# A two-helix minibinder against a DUF1579 protein

The starting design was a 65-residue minibinder with two helices and a C-terminal loop, lying across the strands and loops of a DUF1579 domain-containing protein from the Terrabacteria group.

Target sequence: MDQPTAEEALRRLEPLVGEWSLEASGPDGLPWPGNARATIEWHDSGAHLIERSTVDMPESPGGDGGDTAPPSSGNAISIMGCDAANDTYVRLHSDERGICRVYQMSIDEREWKLWREGEPFPQRFTATISEDGNTITGHWVHKTPDGQWETDIREVFRRVT

Starting binder sequence: MRKFKTADEEYEAKKEAARRYSRAYRKWLSRGGENPEDKRELEEAIREFAPFAIYYPLGASPAAD

Folding the sequences together gives this model.
Amino acid sequence: MDQPTAEEALRRLEPLVGEWSLEASGPDGLPWPGNARATIEWHDSGAHLIERSTVDMPESPGGDGGDTAPPSSGNAISIMGCDAANDTYVRLHSDERGICRVYQMSIDEREWKLWREGEPFPQRFTATISEDGNTITGHWVHKTPDGQWETDIREVFRRVT
Amino acid sequence: MRKFKTADEEYEAKKEAARRYSRAYRKWLSRGGENPEDKRELEEAIREFAPFAIYYPLGASPAAD
């Protein structure tokens, strides 16, 4: 019985590859303002995924959306890869606030999970990938100061066509 | 750029900005989406939320300690 190669383990990441529009909301369920997008693609080496994301914030939800060369906001880059010998995945997250954080990750055709257990803000993401692969629906929970887990952010990724 | 002392303060500020947006949006809708003062208040709420847009793309943690 052979262990999976690095290539075999990396192929489990394929469901994430694509260009995505993102919708986020808080506990009240109202989608936040703005048009968020993420592109997830293989690095040229084939050894990891690169995610790039931005959010365009319009002045008004009912407006034309504007035609200004948008000031990018919500800029983040993430790298996702694996350690096949240990059957583990990681996500390195870096964003415009100057933070850089490592999440543990798991992924298959149906589920995508991220977690980070370090204080001050332990957090977990759980998502389901639709059967056709075009929708990822998930949510973040985090541990509140009084020790309870609370849903913070709901996320829907829709593949752009 | 950090402007909060703690992660809790940053998280509470994000929640307050989201609540202000929700209230302004619902008020604007409840009056047909044509009241100019409601539109102005909604636009201000969107601007105040914008610093928290980083929470959208899986950056869902405070930058503060």

Binder helix 1 ran from target P120 and F121, past D152, to the target loop spanning D28 to P33. Helix 2 also met that loop, then reached into the strands, while the binder's tail hydrogen-bonded to target R97, R101 and Q123. All structures and outcomes here came from computational prediction, and none from an assay. Mutations always refer to the binder.

## The tail and the contacts around target W32

D65N removed the charge from the binder's terminal side chain, which only grazed target P120. Once it was made, the predicted interaction was strengthened, and this mutant became the running best. N65 was just as peripheral, so the contacts did not explain the gain.

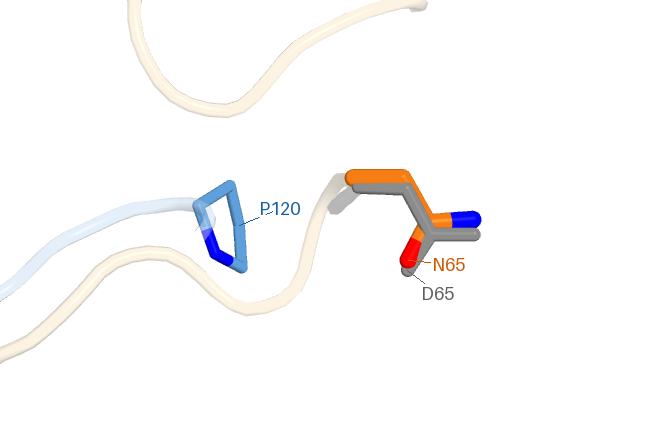
D65N beside target P120, with the old side chain in gray, the new one in orange and the target in blue. In every panel, a dashed line is a polar contact in that particular model; the discussion ignores those that don't recur across predictions.

Y21L replaced a helix 1 tyrosine that rested against target L30, W32 and P33. Under this mutation, predicted affinity moved sharply downward. The mutant could not be placed reliably on the target, which suggested that the broad aromatic ring helped seat the binder on this loop.

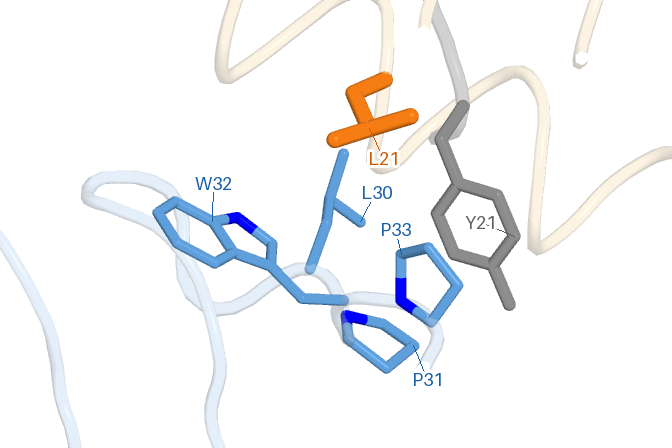
Y21L with target L30, P31, W32 and P33.

Y56H changed a helix 2 tyrosine that touched target E23, A24, W32, A36 and V55 and hydrogen-bonded to the backbone of W32 and P33. It was expected to lower affinity. The histidine lay instead against target S53, A76 and H93, perhaps because its smaller, more polar ring could not span the original site.

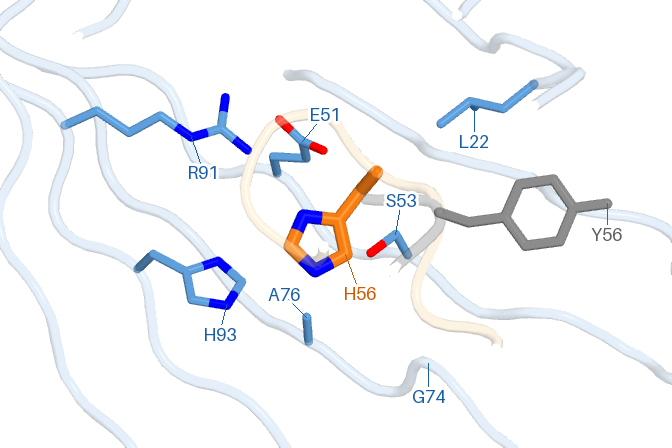
Y56H near target S53, A76 and H93, with the old binder laid onto the new pose.

F49G removed a helix 2 ring that lay on target W32 and P33. As a result, computed affinity decreased greatly, and no dependable binding arrangement emerged. Glycine probably both uncovered a nonpolar patch and made the helix less stable.

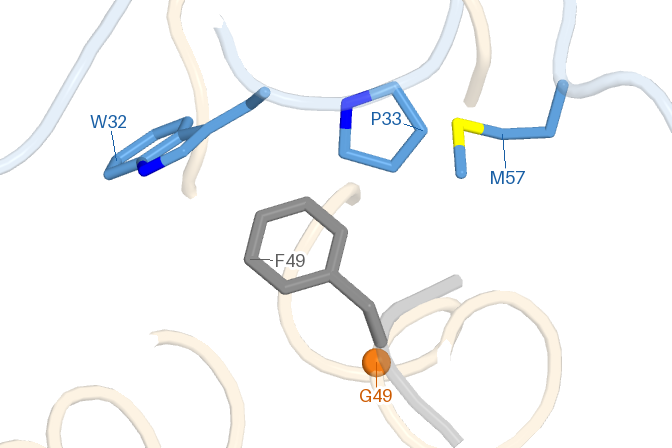
F49G laid onto the earlier design's pose, with target W32, P33 and M57.

## The strand surface and its flanking loops

P57I replaced a proline near the end of helix 2 that contacted target S53 and A76. After this mutation, the binder showed a predicted gain in affinity, and P57I joined D65N in the running best. Isoleucine kept those partners and added target V55 and N75, while binder A53 reached target S73. The larger side chain likely covered the strands more fully.

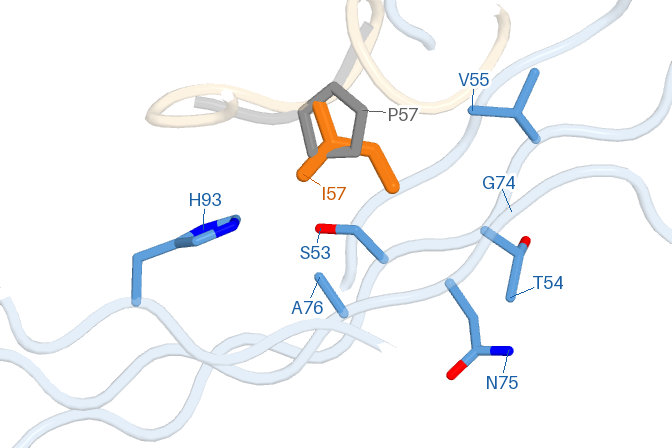
P57I against target S53, V55, N75 and A76.

E43D shortened an acidic side chain that leaned on target P61. Once it was made, the modelled interaction was about as strong as in the running best, and the mutation was not kept. Aspartate still reached P61, suggesting that the extra length mattered little.

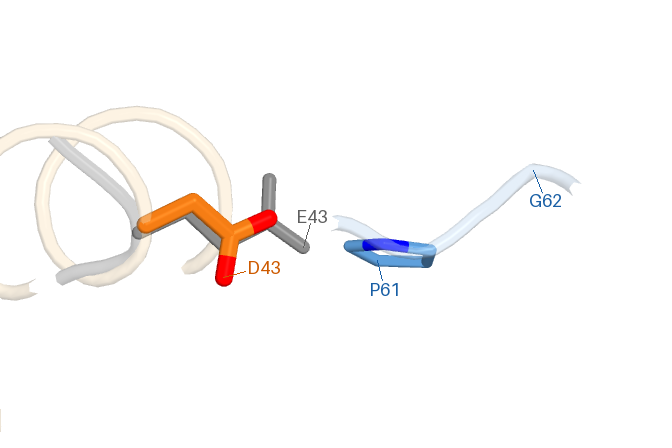
E43D beside target P61 and G62.

Y21I put a branched side chain in place of the tyrosine on target L30, W32 and P33. Under Y21I, predicted affinity moved far downward. Isoleucine retained only P33, and binder F49 lost its own contact with that proline. Together with Y21L, this implied that aliphatic bulk could not stand in for the flat tyrosine ring.

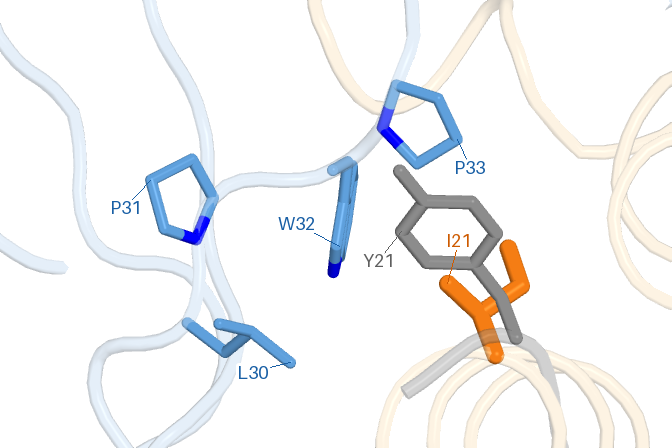
Y21I with the target loop from L30 to P33.

Y55F took the hydroxyl off a tyrosine that sat against target W32 and I153. This mutation was expected to reduce affinity for the target. Phenylalanine kept W32 but lost I153, and binder Y21 came away from target L30. The hydroxyl had shown no hydrogen bond to the target, so it may have contributed reach or positioning.

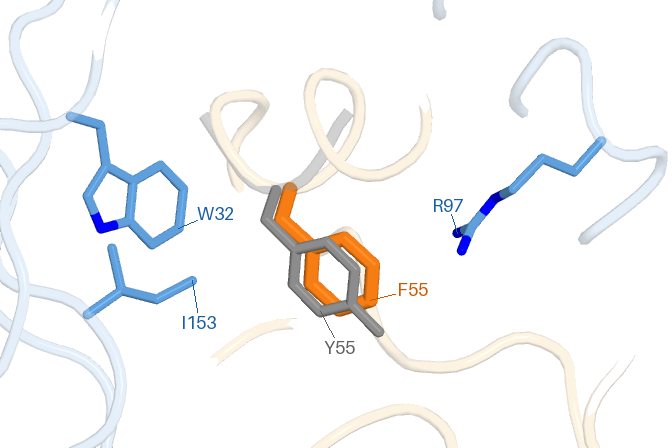
Y55F among target W32, R97 and I153.

Y25R exchanged a helix 1 tyrosine on target L30 for arginine. The resulting predicted affinity roughly held, and the running best was unchanged. The binder shifted, with R25 touching target P31 and binder Y21 hydrogen-bonding to that proline's backbone. Such gains may have offset losses that included the salt bridge from binder E10 to target R97.

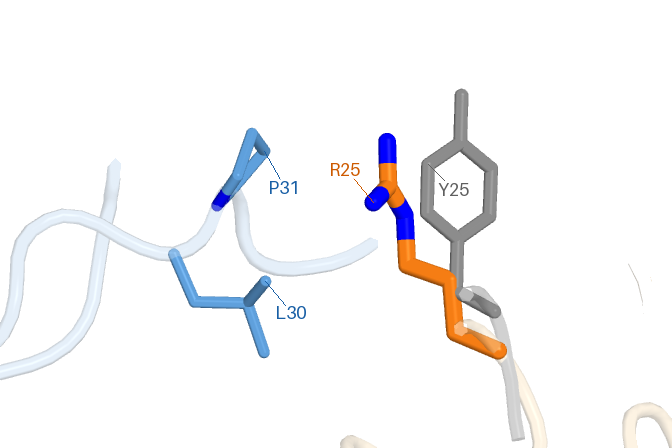
Y25R beside target L30 and P31.

Y56F removed the hydroxyl from the tyrosine that hydrogen-bonded to the backbone of target W32 and P33. Afterward, the binder showed a loss in computed affinity relative to the running best. The ring kept its packing partners and added target G34 and N35, but the hydrogen bonds were gone. Extra packing apparently could not replace them.

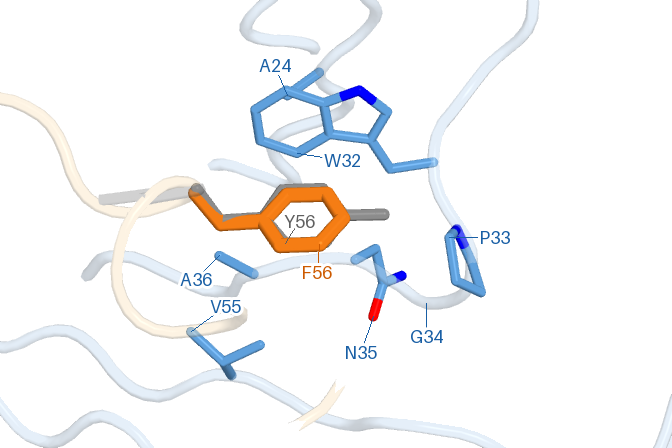
Y56F among target A24, W32, P33, G34, N35, A36 and V55.

## The tail and helix 2

N65D restored the starting aspartate at the terminus, where asparagine had barely reached target P120. Once the charge was back, the predicted interaction was weakened, so N65 stayed. The local contact remained marginal, though binder K14, A50 and A53 lost packing elsewhere. The result agreed with D65N, again without a clear structural cause.

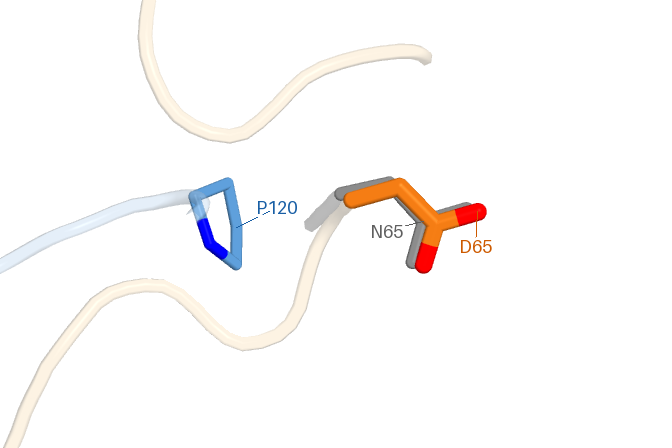
N65D beside target P120.

I57M gave a longer, unbranched side chain to the position touching target S53, V55, N75 and A76. Under this mutation, predicted affinity hardly moved, and isoleucine was retained. The binder repositioned, and methionine met target A24, W32 and V55. One nonpolar fit seemed to have been traded for a comparable one.

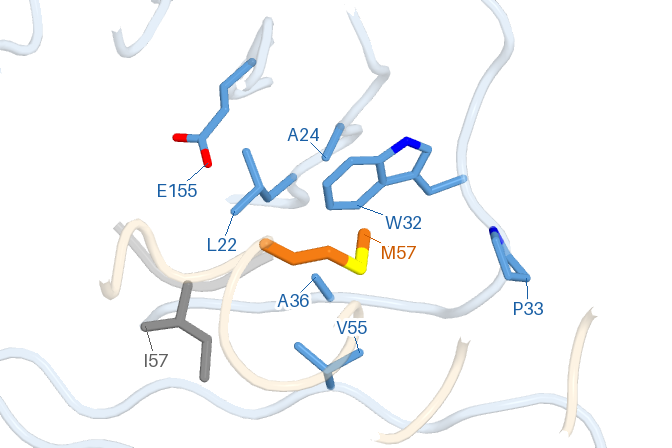
I57M near target A24, W32 and V55.

A50I enlarged an alanine that rested on target M57. It was expected to leave affinity essentially intact and was not carried forward. Isoleucine still touched M57 in a shifted pose, suggesting that the interface could accommodate the bulk without profiting from it.

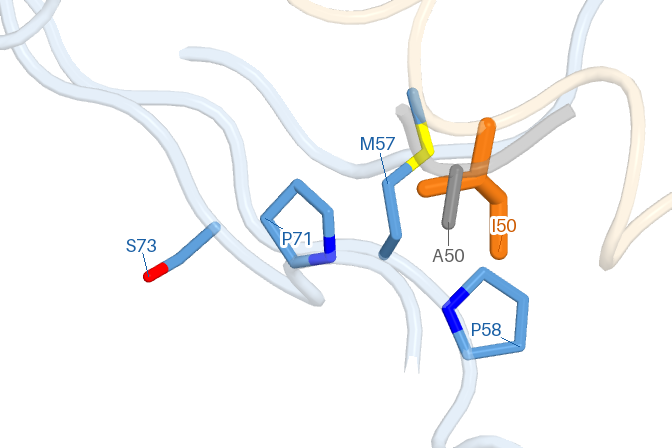
A50I with target M57, P58, P71 and S73.

L58F changed a leucine lodged among target R91, W112, L114, F125, W140 and F157, with backbone hydrogen bonds to R91 and H93. As a result, modelled affinity decreased. Phenylalanine had the same packing partners but lost the bond to H93. Its larger, rigid ring may have pushed the binder's backbone out of position.

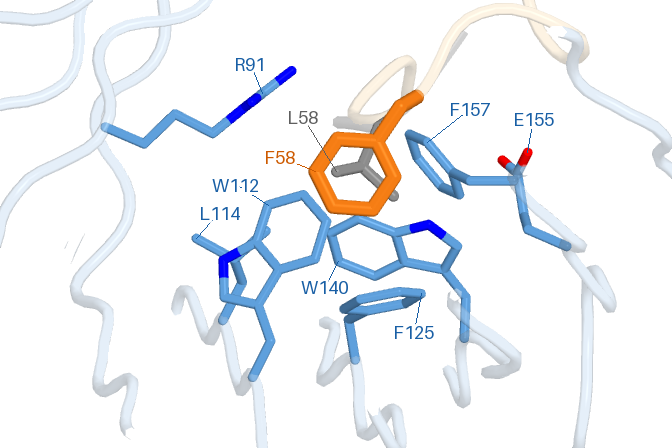
L58F among target R91, W112, L114, F125, W140 and F157.

I54D put a negative charge where isoleucine had touched target G74, D95 and R97. After the mutation, the binder showed a predicted loss in affinity. Aspartate formed a salt bridge with R97 but also sat close to the acidic D95. Repulsion and the loss of nonpolar surface probably outweighed the new pairing.

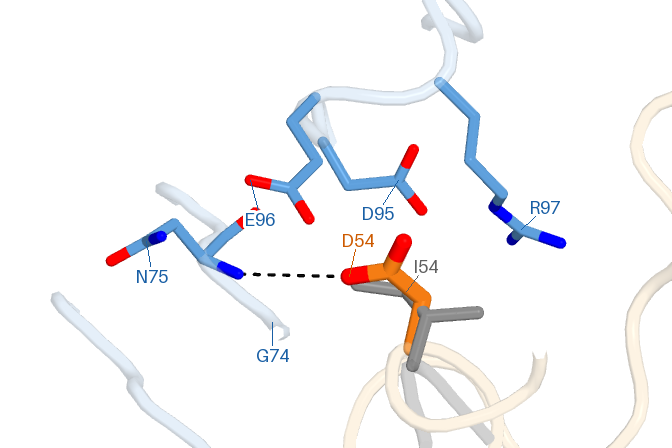
I54D near target G74, D95 and R97.

## Beside the target W32 ring

Y56P substituted proline for the tyrosine that bridged the target's W32 loop and strand residues such as A24 and V55. Once it was made, the predicted interaction was severely undermined. The binder moved, P56 only brushed target E155, and binder K14 and K15 lost their salt bridges to target D152 and E150. Proline lacked both the aromatic ring and the hydroxyl, and may also have distorted helix 2.

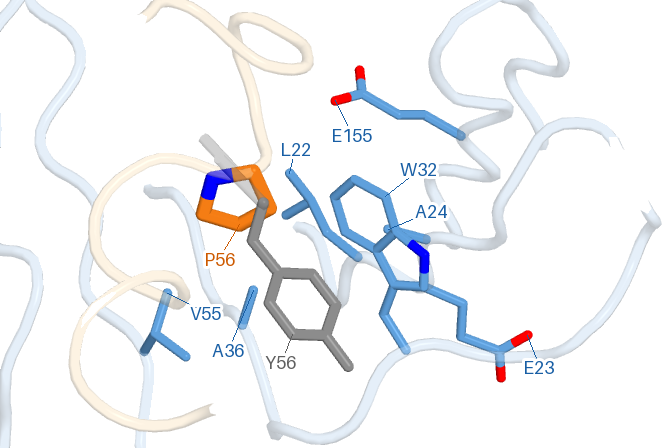
Y56P with target A24, W32, A36, V55 and E155.

A18E lengthened a helix 1 alanine that scarcely reached target W32. Under A18E, predicted affinity moved upward, and the mutant became the running best. Glutamate lay against W32 and hydrogen-bonded to it, plausibly through the indole NH. The pose also changed, with binder Y11 switching its hydrogen bond from target D152 to E150, so the gain may not have been purely local.

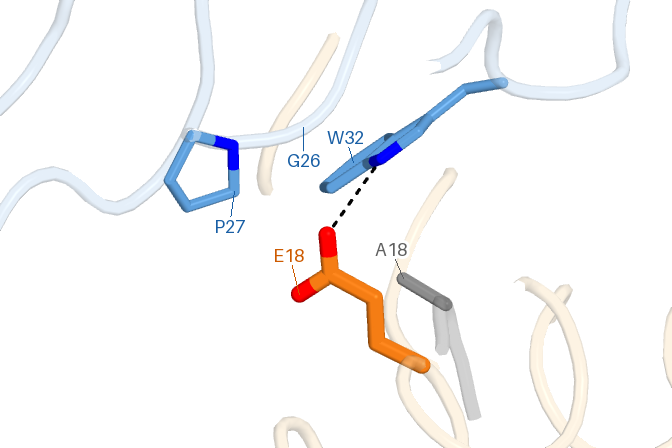
A18E beside target G26, P27 and W32.

## The whole interface

The best design overall carried A18E, P57I and D65N. Its predicted binding was far better than that of the start, and its interface was modelled with confidence.

Final binder sequence: MRKFKTADEEYEAKKEAERRYSRAYRKWLSRGGENPEDKRELEEAIREFAPFAIYYILGASPAAN

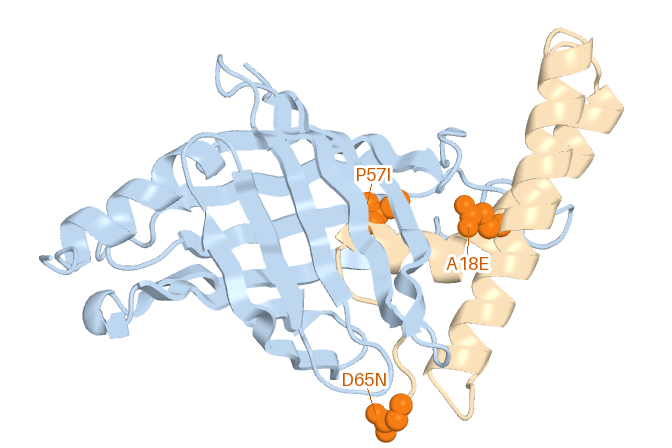
The final complex, with the target in pale blue, the binder in pale orange and the side chains that differ from the start as orange spheres.

The end of helix 2 sat differently in this model. Binder Y56 touched target W32 and D152 without its earlier hydrogen bonds, while binder I57 met target A24, W32, V55 and I153. Binder L58 had left the aromatic pocket for the strands around target S53 and A76, and binder Y55 had taken over from I54 beside target D95 and R97. The explanations for positions 54 to 58 therefore applied to the earlier pose and remained tentative.

## What this target wants from a binder

The predictions favored a binder that surrounded the target's W32 and P33. That meant aromatic rings at binder positions 21 and 49, tyrosine at 56, and a side chain at 18 able to reach and hydrogen-bond to the tryptophan, as glutamate did. Along helix 2, they favored isoleucine over aspartate at 54, tyrosine over phenylalanine at 55, a sizeable nonpolar residue such as isoleucine or methionine at 57, and leucine at 58. Positions 25, 43 and 50 each tolerated the one substitution tried.

The changes to avoid most, by predicted affinity, were leucine or isoleucine at 21, glycine at 49 and proline at 56. The predictions also disfavored histidine or phenylalanine at 56, phenylalanine at 58, an acid next to target D95, and aspartate in place of neutral asparagine at the binder's C-terminus.